# Substitutions at the interface of a minibinder and a putative Neisseriaceae endonuclease

The surface covered on the target, a putative endonuclease from Neisseriaceae, included a helix with exposed hydrophobic side chains bordered by charges, and an arginine-bearing patch of strand, loop and helix. An 86-residue minibinder met the former with helix 2 and the latter with helix 3. All structures and binding outcomes described here were predicted computationally, not measured.

Target sequence: MLAAEQLALFSLPAPESGGSWSVYLILCDNQSLYCGISNRPEARFAAHLSGKGARYTRIRKPLSMRLVYHELSHEHALRAEIRIKQLTAAQKQQLWQLLPNFQTA

Starting binder sequence: SKRKEKQLKTLKEDVEEIADEAYYEEGFPLELILYYKDFILSTGKQMMRIMEEDNGRPLTDEDMQAIKNTLYAAFQGLNEEYLAEQ

Co-folded model of the target and the binder:
């Protein structure tokens, strides 16, 4: 997970542990980035892959996922999602490049 | 205010539309739809509040559409996640 200083470069809040919610980015086959939240990110990525996720990813095929945050409260995850969705495409690409690959055990 | 009342009415109508599509078009179980519907409505109200606070301005029609799109994706994802774990 990124340090608060790295998140601040994107006007994103410092991470605050308080729940089970993750904030994620999905890289799609047109190189665009989709943001969402889930308390079950593995199942949510599988839903995106099956074409039953967000309208955006039903048009473009998802390739990979990275988490921006994990272990947030629902409210903190919503606030982060809203702010990430307001970033420009270039800013989302810059953020993506700093994130580790999503790992399933 | 009359604007806020109209926007709340829009949110409620959008949530009903999302739930109807989940039932009639996607075929999700009615019990699951009803279970998540209240959560999604509450989430929408939170998003309205957060966006107004963060943006420092009243919500636009574009903001309300962005909320609807997010709730649609969240509702679909929650139903799929639950079913995948059954």
């Amino acid at each position: 997970m990124l340090a608060a200083e790295q998140l601040a470069l994107f006007s994103l809040p410092a991470p605050e542990s308080g729940g089970s919610w993750s904030v994620y980015l999905i890289l799609c086959d047109n190189q665009s980035l989709y943001c969402g939240i889930s308390n079950r990110p593995e199942a949510r990525f599988a839903a995106h892959l099956s074409g039953k996720g967000a309208r955006y990813t039903r048009i473009r095929k998802p390739l990979s996922m990275r988490l921006v945050y994990h272990e947030l409260s629902h409210e903190h995850a919503l606030r982060a999602e809203i702010r990430i969705k307001q970033l420009t495409a270039a800013q989302k690409q810059q953020l993506w490049q700093l994130l580790p690959n999503f790992q399933t055990a | 205010s009359k604007r806020k009342e109209k926007q709340l009415k829009t949110l409620k109508e959008d949530v009903e539309e999302i739930a109807d599509e989940a039932y009639y078009e996607e075929g999700f179980p009615l019990e699951l739809i009803l279970y998540y519907k209240d959560f999604i409505l509450s989430t929408g109200k939170q998003m309205m509040r957060i966006m107004e606070e963060d943006n420092g301005r009243p919500l636009t029609d574009e903001d309300m559409q962005a909320i609807k799109n997010t709730l649609y994706a969240a509702f679909q994802g929650l139903n799929e996640e639950y079913l995948a774990e059954q």

Each candidate was made from the current lead, initially the starting design, and compared with it. All substitutions were in the binder.

## Helix 2 and the target helix

The first candidate carried Q46->T, replacing a glutamine that rested against target L78. It was favored by the calculation and became the current lead. T46 kept that contact, and binder Y72 gained one with target R55. The shorter, branched side chain may have suited its leucine neighbor better.

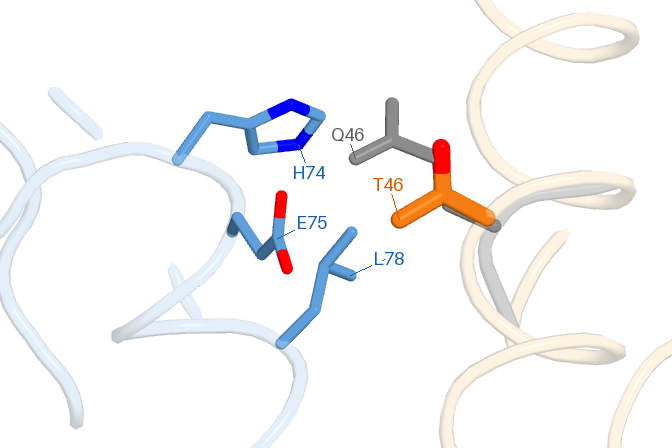
Q46->T beside target H74, E75 and L78, with the old side chain gray, the new one orange and target residues blue. Dashes in these pictures mark polar contacts in a single prediction; the text goes by what most predictions agree on, which may be fewer bonds.

E53->L replaced a glutamate that formed a salt bridge with target R79. Predicted affinity fell sharply, and the substitution was dropped. No reliable binding pose emerged, possibly because a purely aliphatic group suited this charged edge poorly.

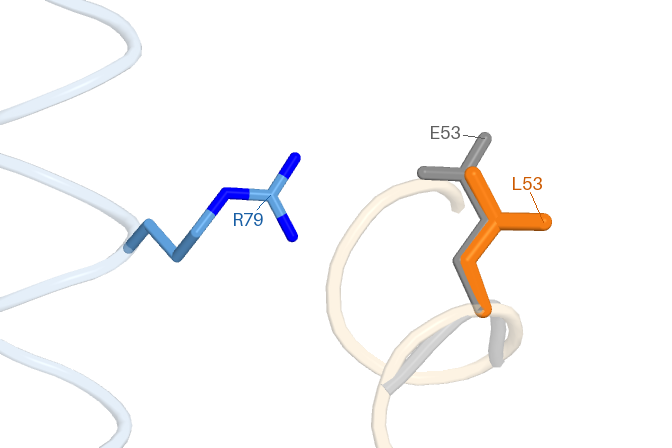
E53->L laid onto the earlier design's pose, with target R79.

## Helix 3 and the basic patches

E81->V removed a glutamate that lay against target A43 and R44 and paired with the latter's charge. The candidate came out far behind in the prediction and was set aside. It could not be placed with confidence, suggesting that valine was a poor substitute for an acid at this basic patch.

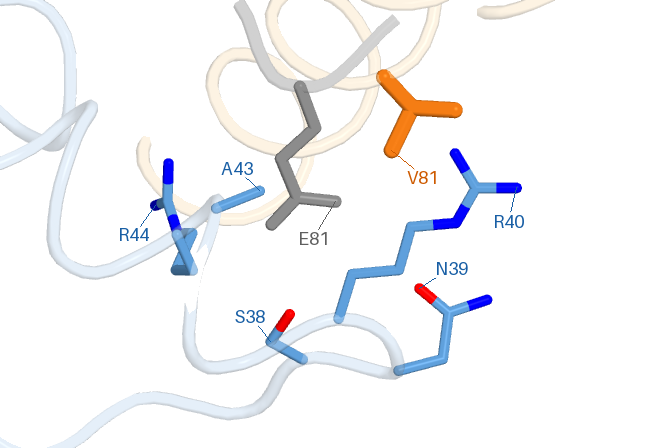
E81->V near target S38, R40, A43 and R44.

The next candidate combined E21->D, Q76->L and E81->V. Binder E21 had no steady partner, Q76 grazed target R58, and E81 engaged target A43 and R44. The combination was strongly disfavored by the calculation, leaving the lead unchanged. Its pose was uncertain, and E81->V alone could have accounted for the loss.

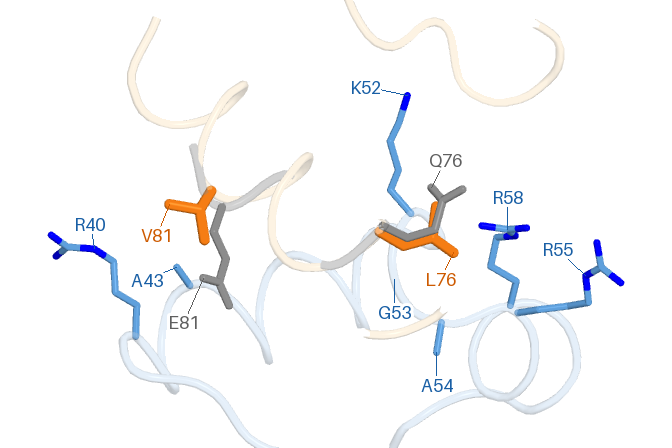
E81->V and Q76->L laid onto the earlier design's pose, with target R40, A43, K52 and R58.

Q76->L was then made alone, altering the light contact with target R58. Predicted affinity was essentially unchanged, and glutamine was retained. Leucine only brushed target K52, G53, A54 and R58, probably too lightly to matter.

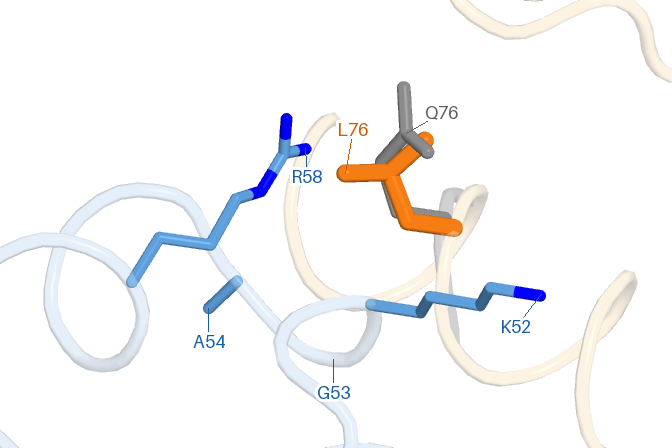
Q76->L beside target K52, G53, A54 and R58.

## Charged and hydrophobic contacts along helix 2

D54->E lengthened an acid that bridged to target R79 and R83. The candidate came out about level in the prediction and was not adopted. Both salt bridges persisted, suggesting that either length could reach these flexible arginines.

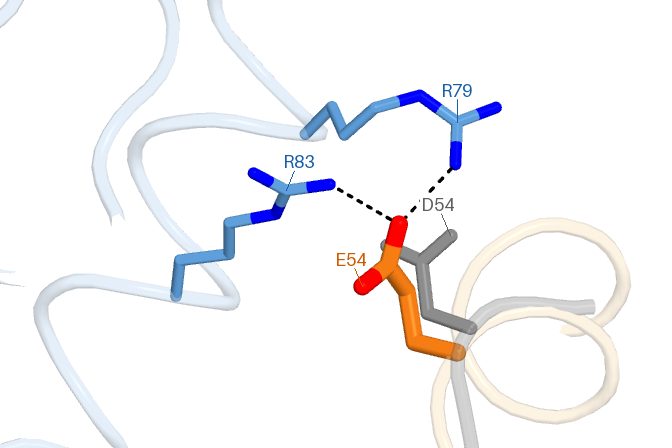
D54->E with target R79 and R83.

I50->F, N55->Y and E81->D were made together. I50 had nestled against target R79 and I82, N55 had skimmed target Q86, and binder E81 had contacted target A43 and R44. The candidate was far inferior by the score and was discarded. No dependable pose was found. Crowding by phenylalanine or the shorter reach of aspartate might have contributed, but neither was tested alone.

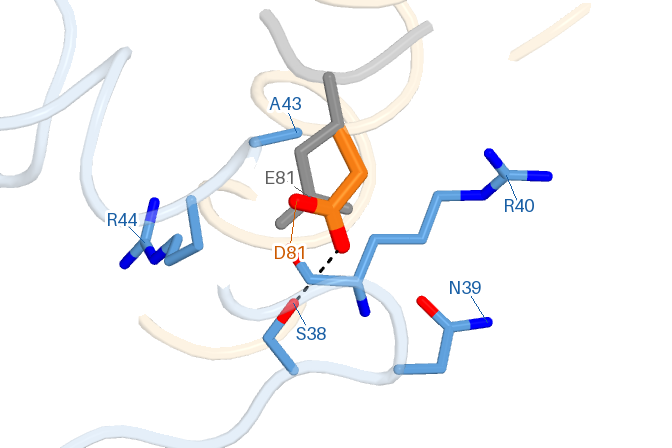
E81->D near target S38, R40, A43 and R44.

Another candidate carried M47->W, A73->Y and E81->W. M47 had covered target L78 and I82, A73 had just reached target Y34 and A54, and binder E81 had paired with target R44. Predicted affinity fell steeply, so the lead stood. The complex was not confidently modelled. The large rings may not have fitted, although their effects could not be separated.

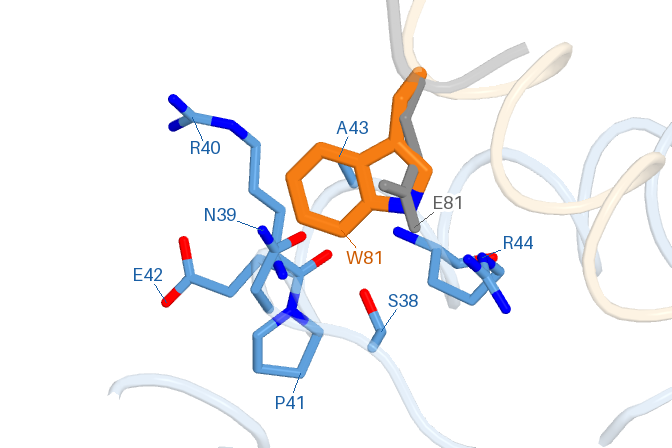
E81->W laid onto the earlier design's pose, with target S38, R40, A43 and R44.

R49->L removed an arginine that formed a salt bridge with target E75 while lying near the like charge of target R79. The substitution was expected to reduce affinity greatly and was not kept. No trustworthy pose remained, suggesting that the attraction had outweighed the repulsion.

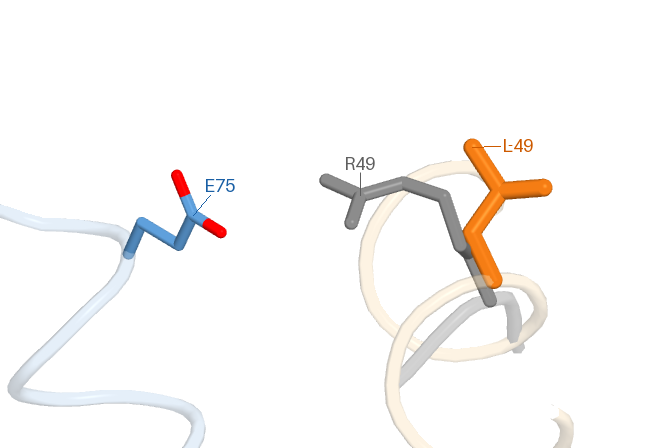
R49->L with target E75.

## The target strands and neighboring side chains

A74->H enlarged a helix 3 residue that had no consistent target contact. Predicted affinity rose, and this candidate became the current lead. The new histidine lay against target I37 and hydrogen-bonded to target E81. Its ring apparently spanned a gap that alanine could not, supplying both packing and a polar partner.

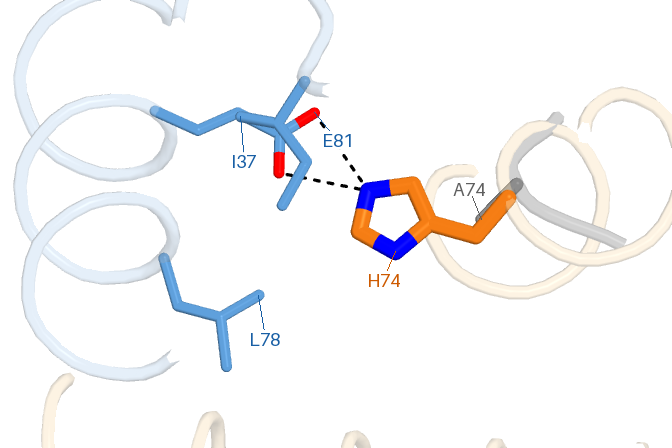
Binder A74->H with target I37, L78 and E81.

F39->Y added a hydroxyl to a ring seated against target W21 and H74. The candidate came out behind in the prediction, and phenylalanine stayed. Tyrosine still touched target H74 and hydrogen-bonded to it, but lost target W21. That aromatic contact may have mattered more than those gained elsewhere, with target K85, A54 and H48.

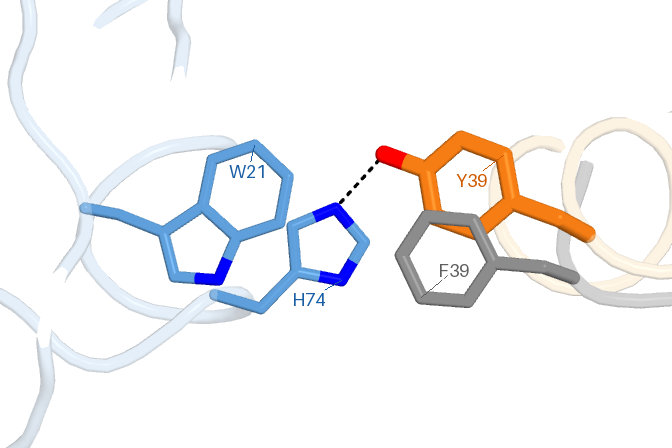
F39->Y beside target W21 and H74.

G77->Y placed a ring where glycine had only grazed target R44. It was disfavored by the calculation and not carried forward. Tyrosine contacted target R44, H48, G53 and A54, with a hydrogen bond to H48. However, binder I50 lost target L78, and binder E81 lost its hydrogen bond to target S38, so the added bulk may have shifted the binder.

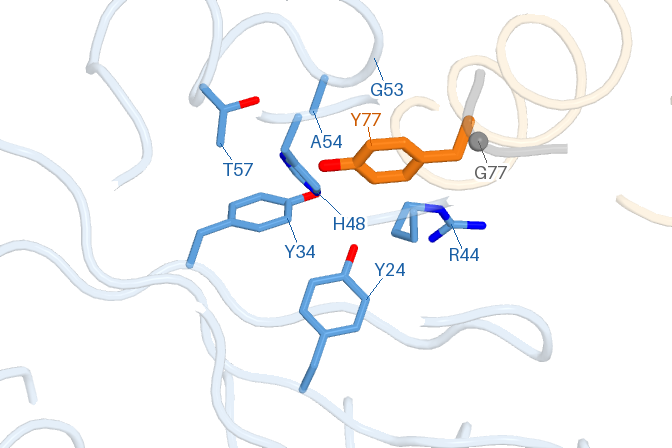
G77->Y among target R44, H48, G53 and A54.

N55->H, H74->N and L78->E were combined next. Binder N55 and L78 had lightly touched target Q86 and R44, respectively, while binder H74 had engaged target I37 and E81. The candidate was markedly inferior by the score, and the lead was kept. H55 still brushed target Q86, and E78 gained a salt bridge with target R44. N74 preserved the hydrogen bond but lost target I37. That lost packing was one plausible cause, though no substitution was isolated.

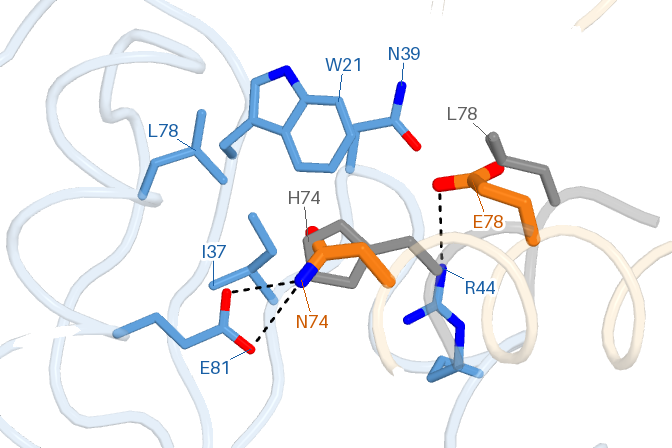
Binder H74->N and L78->E with target I37, R44 and E81.

## The target loop and the interface edges

Y35->K, Y72->F and A73->D were introduced together. Y35 had no stable partner, Y72 leaned on target R55, and A73 made marginal contact with target Y34, R44, G53 and A54. The candidate came out ahead in the prediction and became the current lead. K35 remained unengaged, and F72 kept target R55. D73 sat against target A54 and hydrogen-bonded to target Y34 and the R55 backbone, while binder Q76 gained hydrogen bonds to target R58 and the K52 backbone. This polar network probably helped, but no single substitution could be credited.

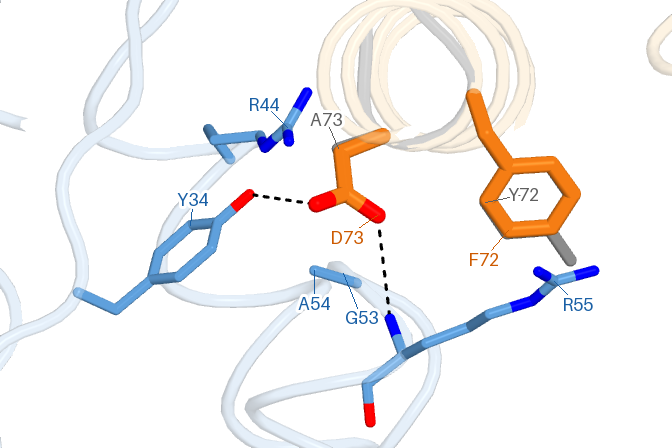
A73->D and Y72->F with target Y34, A54 and R55.

E53->Y exchanged the glutamate paired with target R79 for an aromatic residue. Predicted affinity hardly moved, and the lead stayed as it was. Tyrosine only skimmed R79. Binder E81 gained a salt bridge with target R40, binder R49 no longer lay close to target R79, and binder I50 lost target L78. These shifts may have balanced out. The salt bridge at position 53 was thus dispensable in this lead, and the contacts did not establish why leucine had fared so differently earlier.

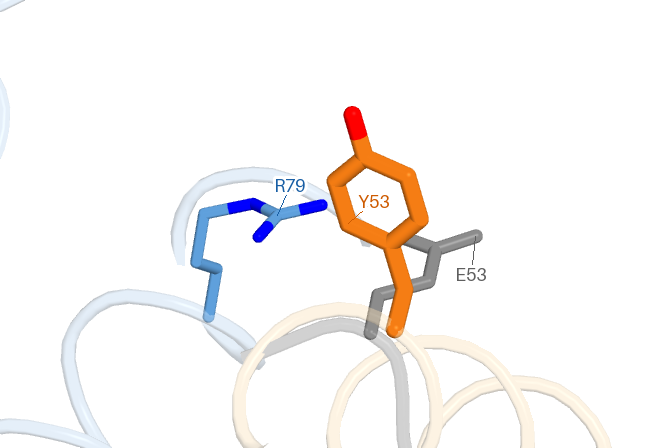
E53->Y beside target R79.

E80->K reversed the charge of a residue lying against target K52. It was heavily disfavored by the calculation and dropped. K80 merely brushed target R40, binder Q76 lost both hydrogen bonds, and binder F39 lost target W21, although binder T70 gained a hydrogen bond to target K85. Repulsion from the basic surface may have displaced the binder.

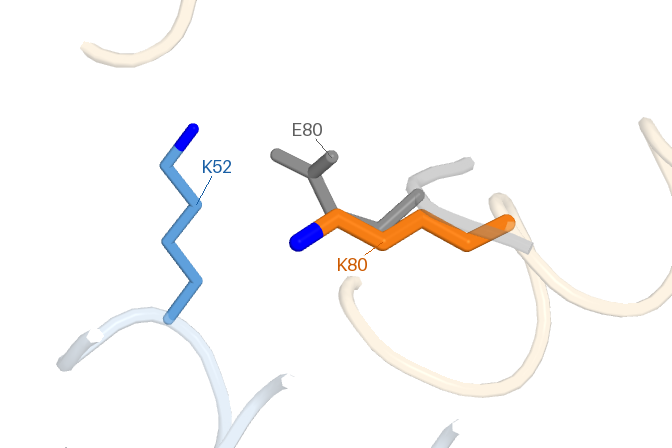
E80->K with target K52, the old binder laid onto the new pose.

M51->W, T70->E and D73->F were applied together. M51 had contacted target I82, T70 had grazed target E81 and K85, and D73 had hydrogen-bonded to target Y34 and the R55 backbone. The set was expected to reduce affinity substantially and was not adopted. W51 kept target I82, and E70 bridged to target K85 but approached the like charge of target E81. F73 retained only its contact with target A54, and binder Q76 lost its bond to the target K52 backbone. Lost hydrogen bonds and acid repulsion were plausible but inseparable causes.

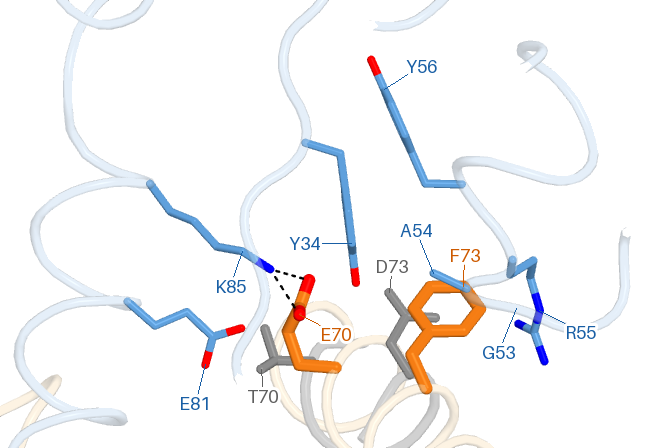
D73->F and T70->E with target Y34, A54, R55, E81 and K85.

## The whole interface

The best design carried Y35->K, Q46->T, Y72->F, A73->D and A74->H. It was far superior to the start by the score, and its interface was confidently predicted.

Final binder sequence: SKRKEKQLKTLKEDVEEIADEAYYEEGFPLELILKYKDFILSTGKTMMRIMEEDNGRPLTDEDMQAIKNTLFDHFQGLNEEYLAEQ

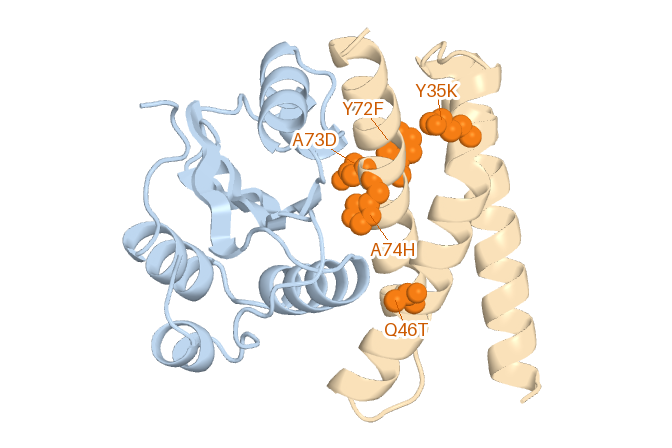
The final complex, with the target pale blue, the binder pale orange and side chains that differ from the start as orange spheres.

On helix 2, the predictions favored phenylalanine at position 39 against target W21 and H74, threonine at 46 against target L78, and arginine at 49 opposite target E75. Either acid served at 54, facing target R79 and R83. Binder M47, I50 and M51 covered the hydrophobic patch at target L78 and I82, but were never varied alone.

On helix 3, they favored histidine at 74 for target I37 and E81, glutamate at 80 beside target K52, and glutamate at 81 near target S38 and R44. The best design also used aspartate at 73 and glutamine at 76 to hydrogen-bond in and around the target loop.

The calculations argued against leucine at 49 or 53, valine at 81, lysine at 80, and tyrosine at 39 or 77. Combinations placing larger aromatic residues on the hydrophobic patch also fared poorly. Overall, they favored acids facing the target's basic patches, and side chains that added contacts without displacing existing ones.